User: My target is a glutaredoxin from Cytophagales, or possibly one domain of it. Where does my 72-residue minibinder sit on it?

Target sequence: MRVHPSELYFYHSSAQSNDKQTKAYAKSLTKFVNEIDVINEPITATKWNEILGMLELRPKDLLNRSHPDYQNQIAGKDWDDEGWINILVKFPHLISSPIAIYKNKAVFCKTPTDILKLD

Starting binder: SEAQRAWAALRRGAPSTDDYIQSLFHFVVQTNRKLKAAERAGASKRRQRRLLRLIELTDRKAKQVAEENARQ

Structure prediction before any mutation:
Amino acid sequence: MRVHPSELYFYHSSAQSNDKQTKAYAKSLTKFVNEIDVINEPITATKWNEILGMLELRPKDLLNRSHPDYQNQIAGKDWDDEGWINILVKFPHLISSPIAIYKNKAVFCKTPTDILKLD
Amino acid sequence: SEAQRAWAALRRGAPSTDDYIQSLFHFVVQTNRKLKAAERAGASKRRQRRLLRLIELTDRKAKQVAEENARQ
């Protein structure tokens, strides 16, 4: 049983270079920050569904759509719900911004200060 | 400006550039708490916008200083 209910889970992609400031804000909110690099720690389809439900976002909303891999392999095709989840599993490097989960709330941090919505 | 005066005070109180950078991040967090409290209290839109502007300007300043420090 966990004894630290104030733990923040910080999901980021090492393939994206712009998470340092958001991470600094996360560490200013709490000393218990779990950093998860989605490239090195693959997220299951079940976990992605849970995360998306908390965010109240579509899979497409998380993705860097200007990336060549998106344009060449994803754009313009008619994906069903399962297909979109499989895209997140297969292309974690396309996640465009950090995802922070804290106190049963989640935020997609399009800007670094978005994480402050969890405070 | 209000932002520049706040930053100058934080710089004077910081023993290092790293401490200054951390104090700027902390100032953003604290100002956001003030904004949330002001919203709950029904403070004027002018006060809410002032606090939001402080957050935005200080976030930008913190990024600038951190980037400059990393290059040194």
């Amino acid at each position: 049983m966990r004894v630290h209910p104030s733990e923040l889970y910080f999901y980021h992609s090492s393939a994206q270079s712009n998470d340092k400031q958001t991470k600094a804000y996360a560490k200013s909110l709490t000393k218990f920050v779990n950093e998860i690099d989605v490239i090195n720690e693959p997220i299951t389809a079940t976990k992605w569904n849970e995360i998306l439900g908390m965010l109240e976002l579509r899979p497409k909303d998380l993705l860097n759509r200007s990336h060549p891999d998106y344009q060449n392999q994803i754009a313009g095709k008619d994906w069903d719900d399962e297909g979109w989840i499989n895209i997140l599993v297969k292309f974690p490097h396309l996640i465009s911004s950090p995802i922070a989960i804290y106190k049963n709330k989640a935020v997609f941090c399009k800007t670094p200060t978005d994480i402050l919505k969890l405070d | 400006s209000e932002a520049q005066r706040a930053w100058a005070a934080l710089r004077r109180g910081a023993p290092s550039t790293d401490d200054y950078i951390q104090s700027l991040f902390h100032f953003v967090v604290q100002t956001n708490r003030k904004l949330k409290a002001a919203e709950r209290a029904g403070a004027s839109k002018r006060r809410q916008r002032r606090l939001l502007r402080l957050i935005e300007l200080t976030d930008r300043k913190a990024k600038q200083v951190a980037e400059e420090n990393a290059r040194q």

Expert: On a mostly helical patch that includes target Gln21, Ala24, Tyr25, Thr113 and Leu116, with Asp119 in a loop. The binder covers it with its second and third helices. All the structures, gains, losses and neutral effects described here are computed estimates, not measurements. Each mutant is built on the best design so far, called the template.

User: Would a mutant with V28M and R33H be expected to lose grip on the target?

Expert: In the binder's second helix, Val28 rests against target Tyr25, and Arg33 forms a salt bridge with target Asp119. Yes, the predicted grip loosens greatly, so the template stays. No reliable pose emerges. Crowding by methionine or loss of the charge pair could be responsible.

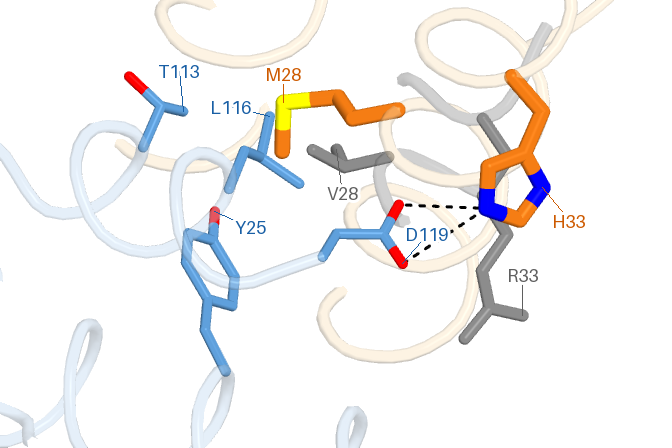
V28M and R33H, with old side chains in gray, new ones in orange, and target Tyr25, Thr113, Leu116 and Asp119 in blue. The close-ups each come from a single predicted structure, whose polar contacts are dashed; some don't hold up in repeat predictions, and the text doesn't count them.

User: How is predicted binding affected by V28Y alone?

Expert: This edit replaces only the valine lying against target Tyr25. Predicted binding suffers badly, and the edit is dropped. The mutant has no dependable placement, which suggests that a large ring does not fit where the compact valine sits.

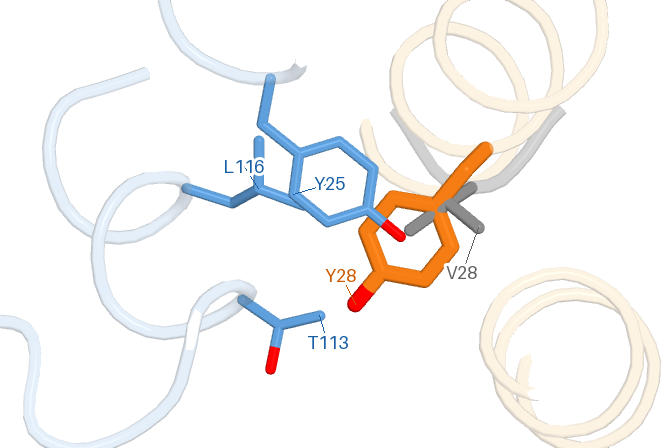
V28Y beside target Tyr25, Thr113 and Leu116.

User: I need a binder at least as good as the template. Does D59W clear that bar?

Expert: Binder Asp59, in the third helix, hydrogen-bonds to target Gln21 and Tyr25 and leans on Tyr25 and Thr113. No, the mutant is predicted to fall far short. Its position on the target is uncertain. Tryptophan probably adds too much bulk, and it cannot accept hydrogen bonds as a carboxylate does.

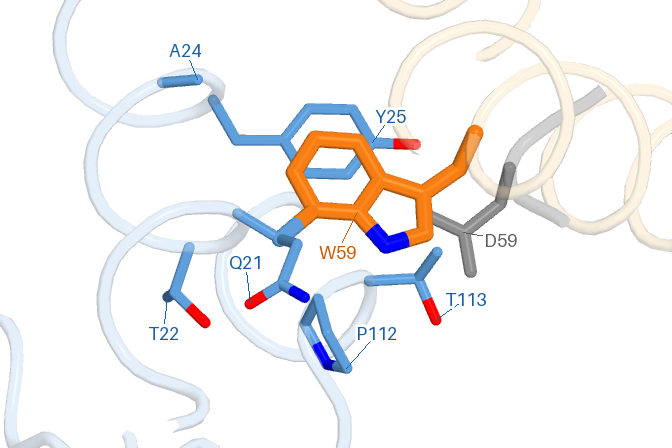
D59W among target Gln21, Tyr25, Thr113 and their neighbours.

User: Would Q22Y loosen the modelled grip?

Expert: Binder Gln22, in the second helix, has no consistent contact with the target. No, the modelled grip stays about the same, and the template is kept. The tyrosine only grazes target Ser28, probably burying too little surface to matter.

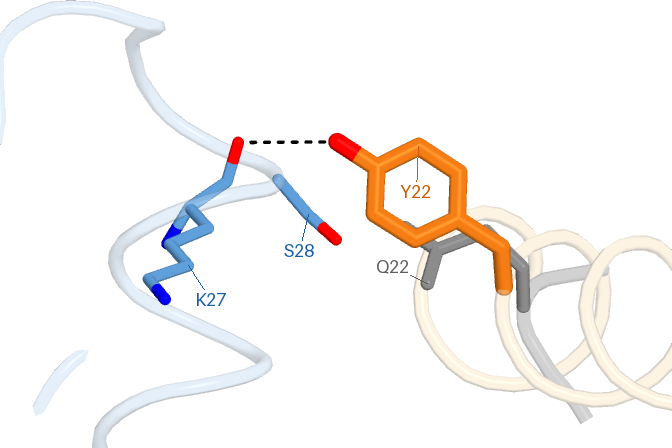
Q22Y near target Lys27 and Ser28.

User: What does F25H do to computed binding?

Expert: Binder Phe25, in the second helix, lies across target Gln21, Ala24 and Tyr25. Computed binding improves, and this mutant becomes the template. Histidine touches the same residues, while binder Lys63 stops resting on target Gln21. The contacts don't explain the gain, though a smaller, more polar ring may suit this partly polar surface.

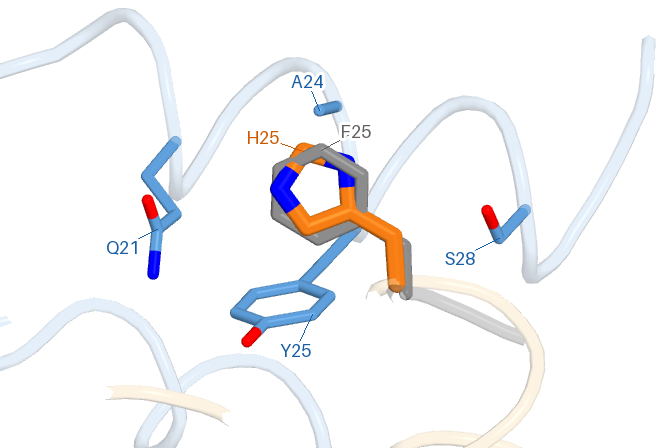
F25H against target Gln21, Ala24, Tyr25 and Ser28.

User: Does N32R with D59E measure up to this new template?

Expert: Binder Asn32, in the second helix, touches target Leu116 and hydrogen-bonds to its backbone, while Asp59 bonds to target Gln21 and Tyr25. No, the pair is predicted to fall short. Arg32 still touches target Leu116 and Glu59 touches target Thr113, but those hydrogen bonds vanish, as does the one from binder Lys36 to Leu116. New bonds from binder Gln22 to target Ala24 and Ser28 apparently don't compensate. Glutamate keeps the charge but may be too long for aspartate's bonding geometry.

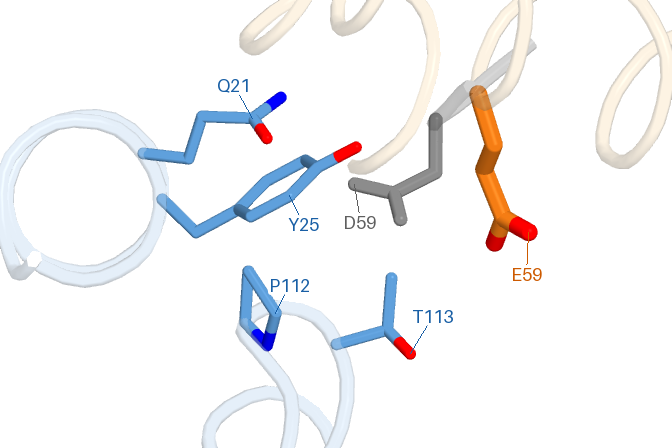
D59E with target Gln21, Tyr25, Pro112 and Thr113.

User: If K36D and A62L were made together, would the predicted hold weaken?

Expert: Binder Lys36, in the second helix, hydrogen-bonds to the backbone of target Leu116 and Asp119, and Ala62, in the third, brushes target Gln21. Yes, the predicted hold weakens sharply, with no trustworthy pose. Aspartate cannot donate those bonds and may repel target Asp119, although the bulkier leucine could also contribute.

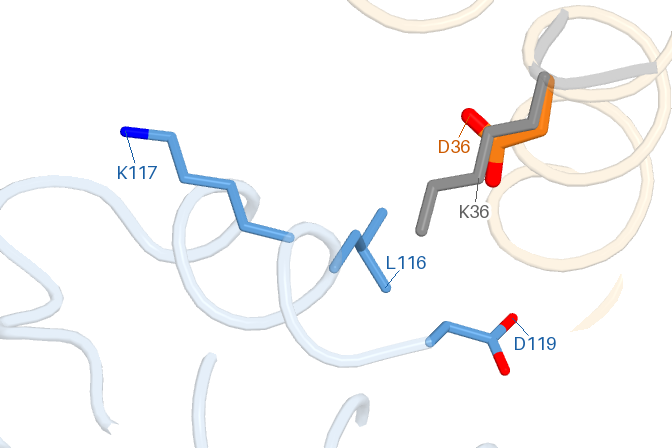
K36D, laid onto the earlier design's pose, near target Leu116, Lys117 and Asp119.

User: How do N32L and A62N affect modelled binding?

Expert: Binder Asn32 bonds to and rests on target Leu116, and Ala62 just reaches target Gln21. The modelled effect is strongly negative, and no clear docking position appears. Leucine's side chain cannot make the hydrogen bond, which may matter, but its effect can't be separated from that of A62N.

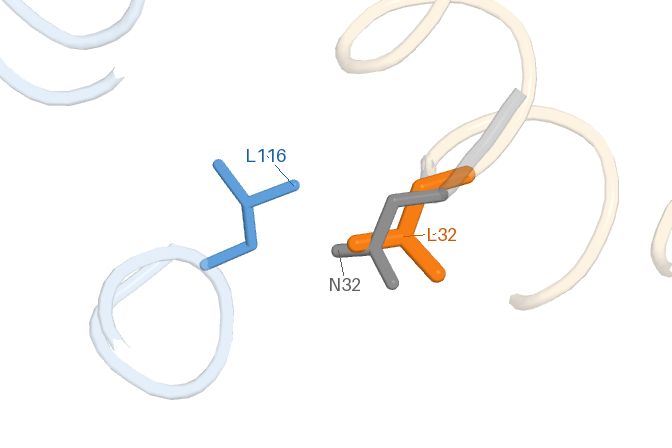
N32L next to target Leu116.

User: Is a mutant with R33Q and K36N at least as good as the template?

Expert: Binder Arg33 pairs with target Asp119, and Lys36 bonds to the target backbone there and at Leu116. No, it is predicted to be worse. Gln33 makes no lasting contact, and Asn36 scarcely reaches Asp119. Elsewhere, binder His25 trades packing on target Ala24 and Tyr25 for a hydrogen bond to Tyr25, Val29 meets target Tyr25 and Ser28, and Asp59 loses its backbone bond with target Gln21. The shorter, neutral side chains probably serve the acidic end of the site poorly.

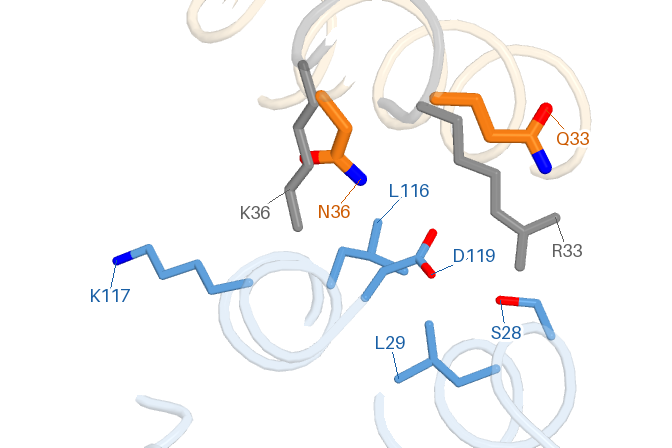
R33Q and K36N with target Ser28, Leu29, Leu116, Lys117 and Asp119.

User: Would V28I with I55S be expected to cost grip?

Expert: Binder Val28 sits against target Tyr25, and Ile55, in the third helix, lightly touches target Thr113. Yes, the expected grip is far looser. Ile28 still meets Tyr25, but Ser55 has no stable contact. Binder Gln22 and His26 gain bonds around target Ser28, while Asn32 and Lys36 lose contacts with target Leu116, and Asp59 loses its backbone bond with target Gln21. Either edit might alter how the helices sit.

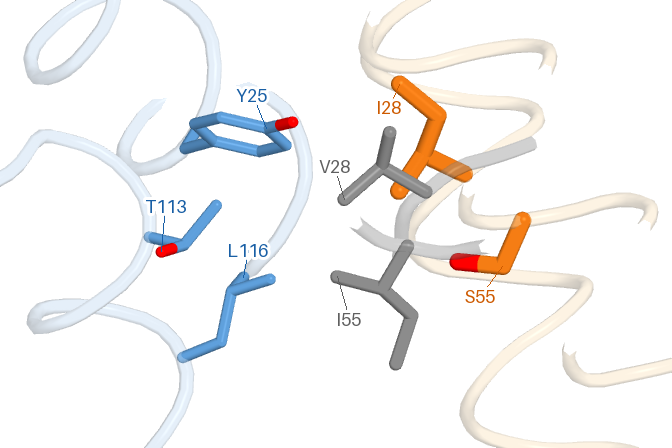
V28I and I55S near target Tyr25, Thr113 and Leu116.

User: How does predicted binding respond to N32H?

Expert: The edit replaces the asparagine that touches target Leu116 and bonds to its backbone. Predicted binding declines, so the template stays. Histidine keeps both contacts, but binder Lys36 loses its own bond to Leu116. In this pose, the ring may displace the lysine one helical turn away.

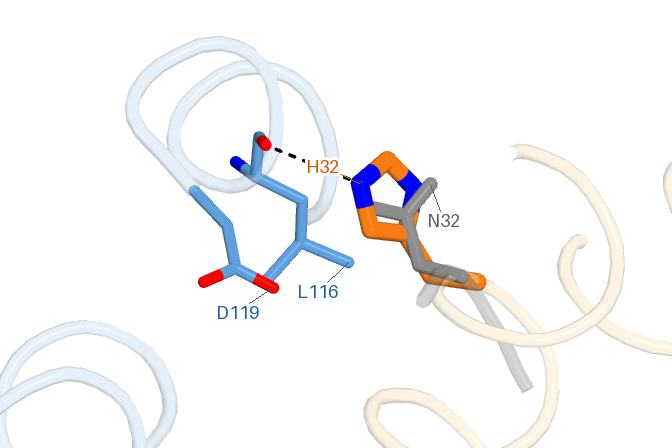
N32H beside target Leu116 and Asp119.

User: Would H25Y with N69Q loosen the computed grip?

Expert: Binder His25 covers target Gln21, Ala24 and Tyr25, while Asn69, in the third helix, has no regular partner on the target. No, the computed grip tightens, and both edits enter the template. The new tyrosine covers the same residues, and Gln69 makes no steady contact. The larger ring may bury more surface, but the contacts don't show which edit helps.

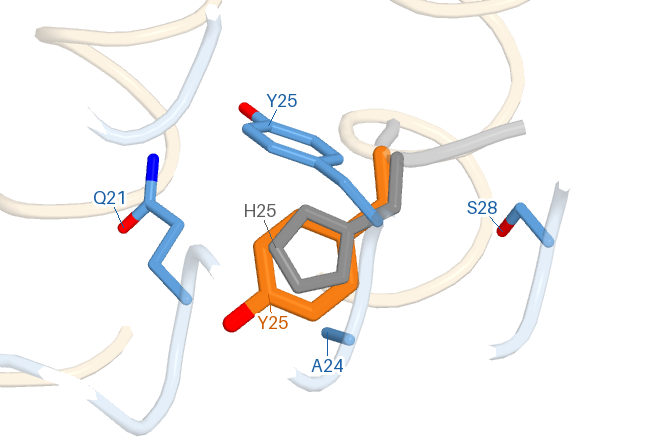
H25Y against target Gln21, Ala24, Tyr25 and Ser28.

User: Does K36L clear the bar this template sets?

Expert: Binder Lys36 still bonds to the backbone of target Leu116 and Asp119. No, the prediction falls far below it. Leucine only skims Asp119, and contacts from binder Ile55 to target Thr113 and from binder Lys63 to target Gln21 disappear. This single edit suggests that the pose relies on lysine's reach and charged, hydrogen-bonding tip.

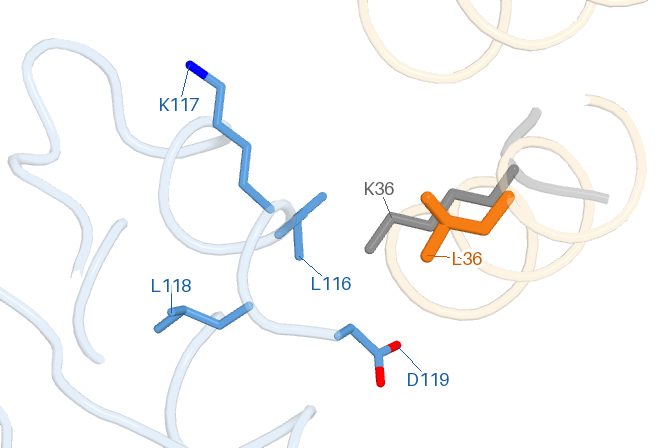
K36L with target Leu116, Lys117, Leu118 and Asp119.

User: How is modelled binding affected by N32Y and K63E?

Expert: In this template, binder Asn32 rests on target Leu116, and Lys63, in the third helix, has a backbone hydrogen bond to target Gln21. Modelled binding gets worse. Tyr32 keeps the packing and bonds to the backbone of target Leu116 and Lys117, and Glu63 keeps the backbone bond, but binder Lys36 loses its bond to Leu116. That loss or the charge reversal may outweigh the new bonds.

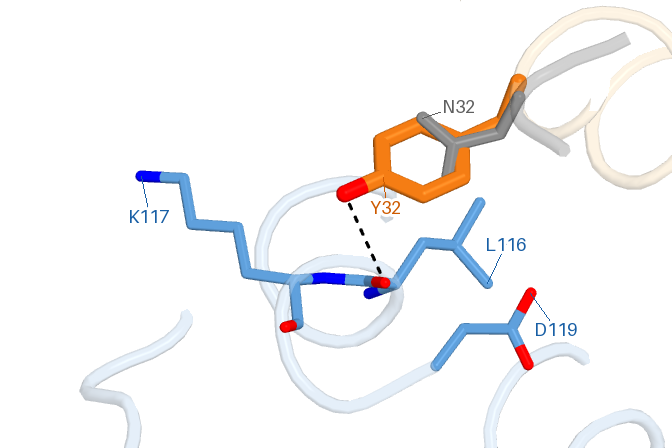
N32Y near target Leu116, Lys117 and Asp119.

User: Would a mutant with V28F and K63N be predicted to lose its hold?

Expert: Binder Val28 contacts target Tyr25, and the backbone of Lys63 bonds to target Gln21. Yes, the predicted hold is much weaker, with no credible pose. A backbone bond needs no particular side chain, so crowding by phenylalanine is the likelier cause, echoing V28Y.

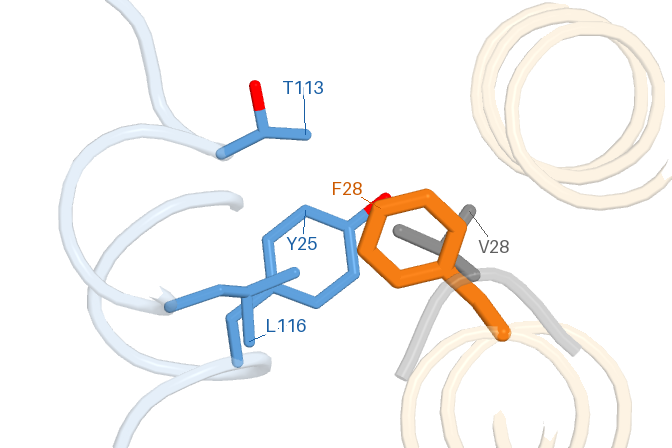
V28F beside target Tyr25, Thr113 and Leu116.

User: Does V28F match the template when paired with N32K?

Expert: Binder Val28 and Asn32 lie against target Tyr25 and Leu116, respectively. No, this mutant is predicted to trail far behind, and it cannot be placed with confidence. The ring at binder position 28 is again suspect, though the lysine may add to the problem.

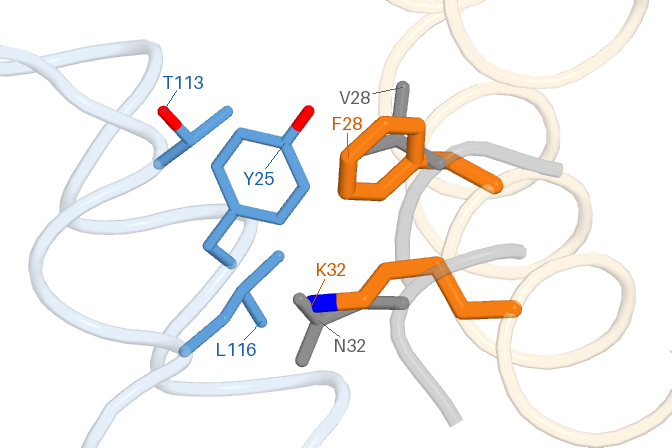
V28F and N32K with target Tyr25, Thr113 and Leu116.

User: What happens to computed binding with Y25L and K36Y?

Expert: Binder Tyr25 spans target Gln21, Ala24 and Tyr25, and Lys36 bonds to the backbone of target Leu116 and Asp119. Computed binding drops steeply. Binder Leu25 keeps the other contacts but loses Ala24, and Tyr36 finds no steady partner. Given K36L, losing the lysine could account for much of the drop.

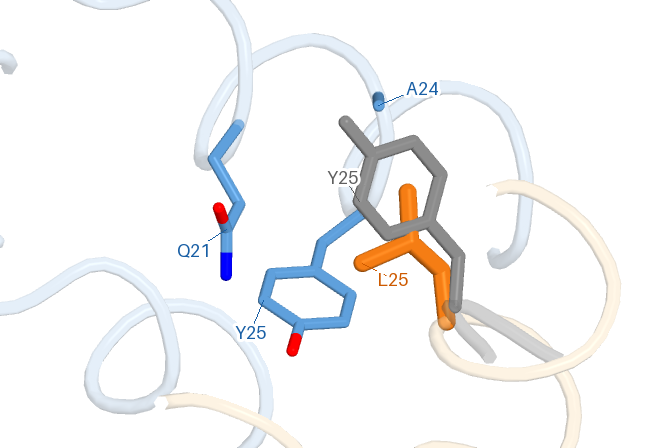
Y25L against target Gln21, Ala24 and Tyr25.

User: Would Y25G with N32H weaken the predicted grip?

Expert: Binder Tyr25 lies over target Gln21, Ala24 and Tyr25, and Asn32 touches target Leu116. No, the predicted grip tightens, and this mutant becomes the template. The pose shifts, with Gly25 just brushing target Tyr25 and Ser28, and His32 resting on target Leu116 and Asp119. Binder Asp18 gains a salt bridge with target Lys20, and Gln22 touches target Ala24 and bonds to its backbone. Binder Lys36, Ile55 and Lys63 lose their contacts with target Leu116, Thr113 and Gln21, respectively.

Removing the ring may let the second helix settle differently, in a position that accommodates histidine. N32H alone was unfavorable on an earlier template, but no mutant isolates the glycine, so the gain belongs to the pair.

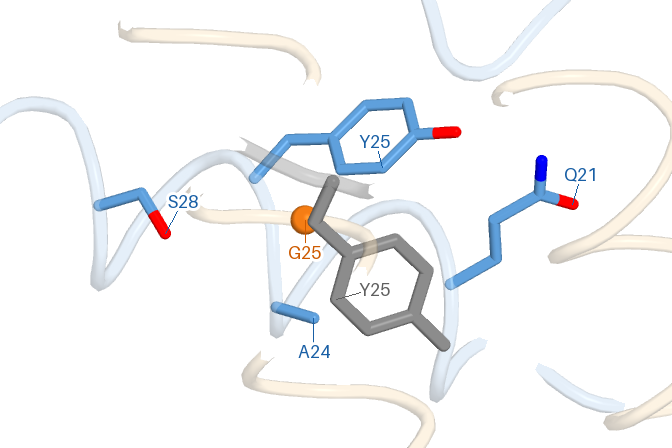
Y25G with target Gln21, Ala24, Tyr25 and Ser28.

User: Which design is best overall?

Expert: That last mutant, which differs from the start by F25G, N32H and N69Q. It is predicted to bind far better than the starting design, and its interface is modelled with confidence.

Final binder: SEAQRAWAALRRGAPSTDDYIQSLGHFVVQTHRKLKAAERAGASKRRQRRLLRLIELTDRKAKQVAEEQARQ

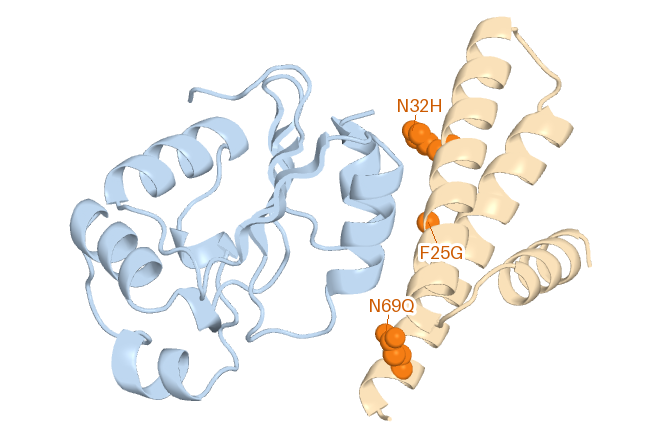
The whole final complex, with the target in pale blue, the binder in pale orange, and side chains that differ from the start as orange spheres.

User: So what does this target want from a binder?

Expert: At the centre, the predictions favor a compact valine at binder position 28, against target Tyr25, and an aspartate at 59, hydrogen-bonding to target Gln21 and Tyr25. Every mutant that enlarges either fares worse, although most carry a second edit.

At the acidic end, they favor long, positive side chains. Binder Arg33 pairs with target Asp119, and every mutant replacing Lys36 loses ground in the earlier pose, though that lysine is not among the final interface's main contacts.

Binder positions 25 and 32 are best judged together. Histidine or tyrosine at 25 works with Asn32, but the best prediction combines Gly25 with His32. That interface spreads along the target helix: binder Asp18 and Gln69 meet target Lys20, Gln22 and the backbone of His26 bond to target Ser28, Val29 lies against target Tyr25, Ser28 and Leu29, and Ala62 rests on target Gln21.

The predictions argue against bulk at 28 or 59, against removing the positive charges facing target Asp119, and against assuming that an edit behaves the same way once its neighbours change.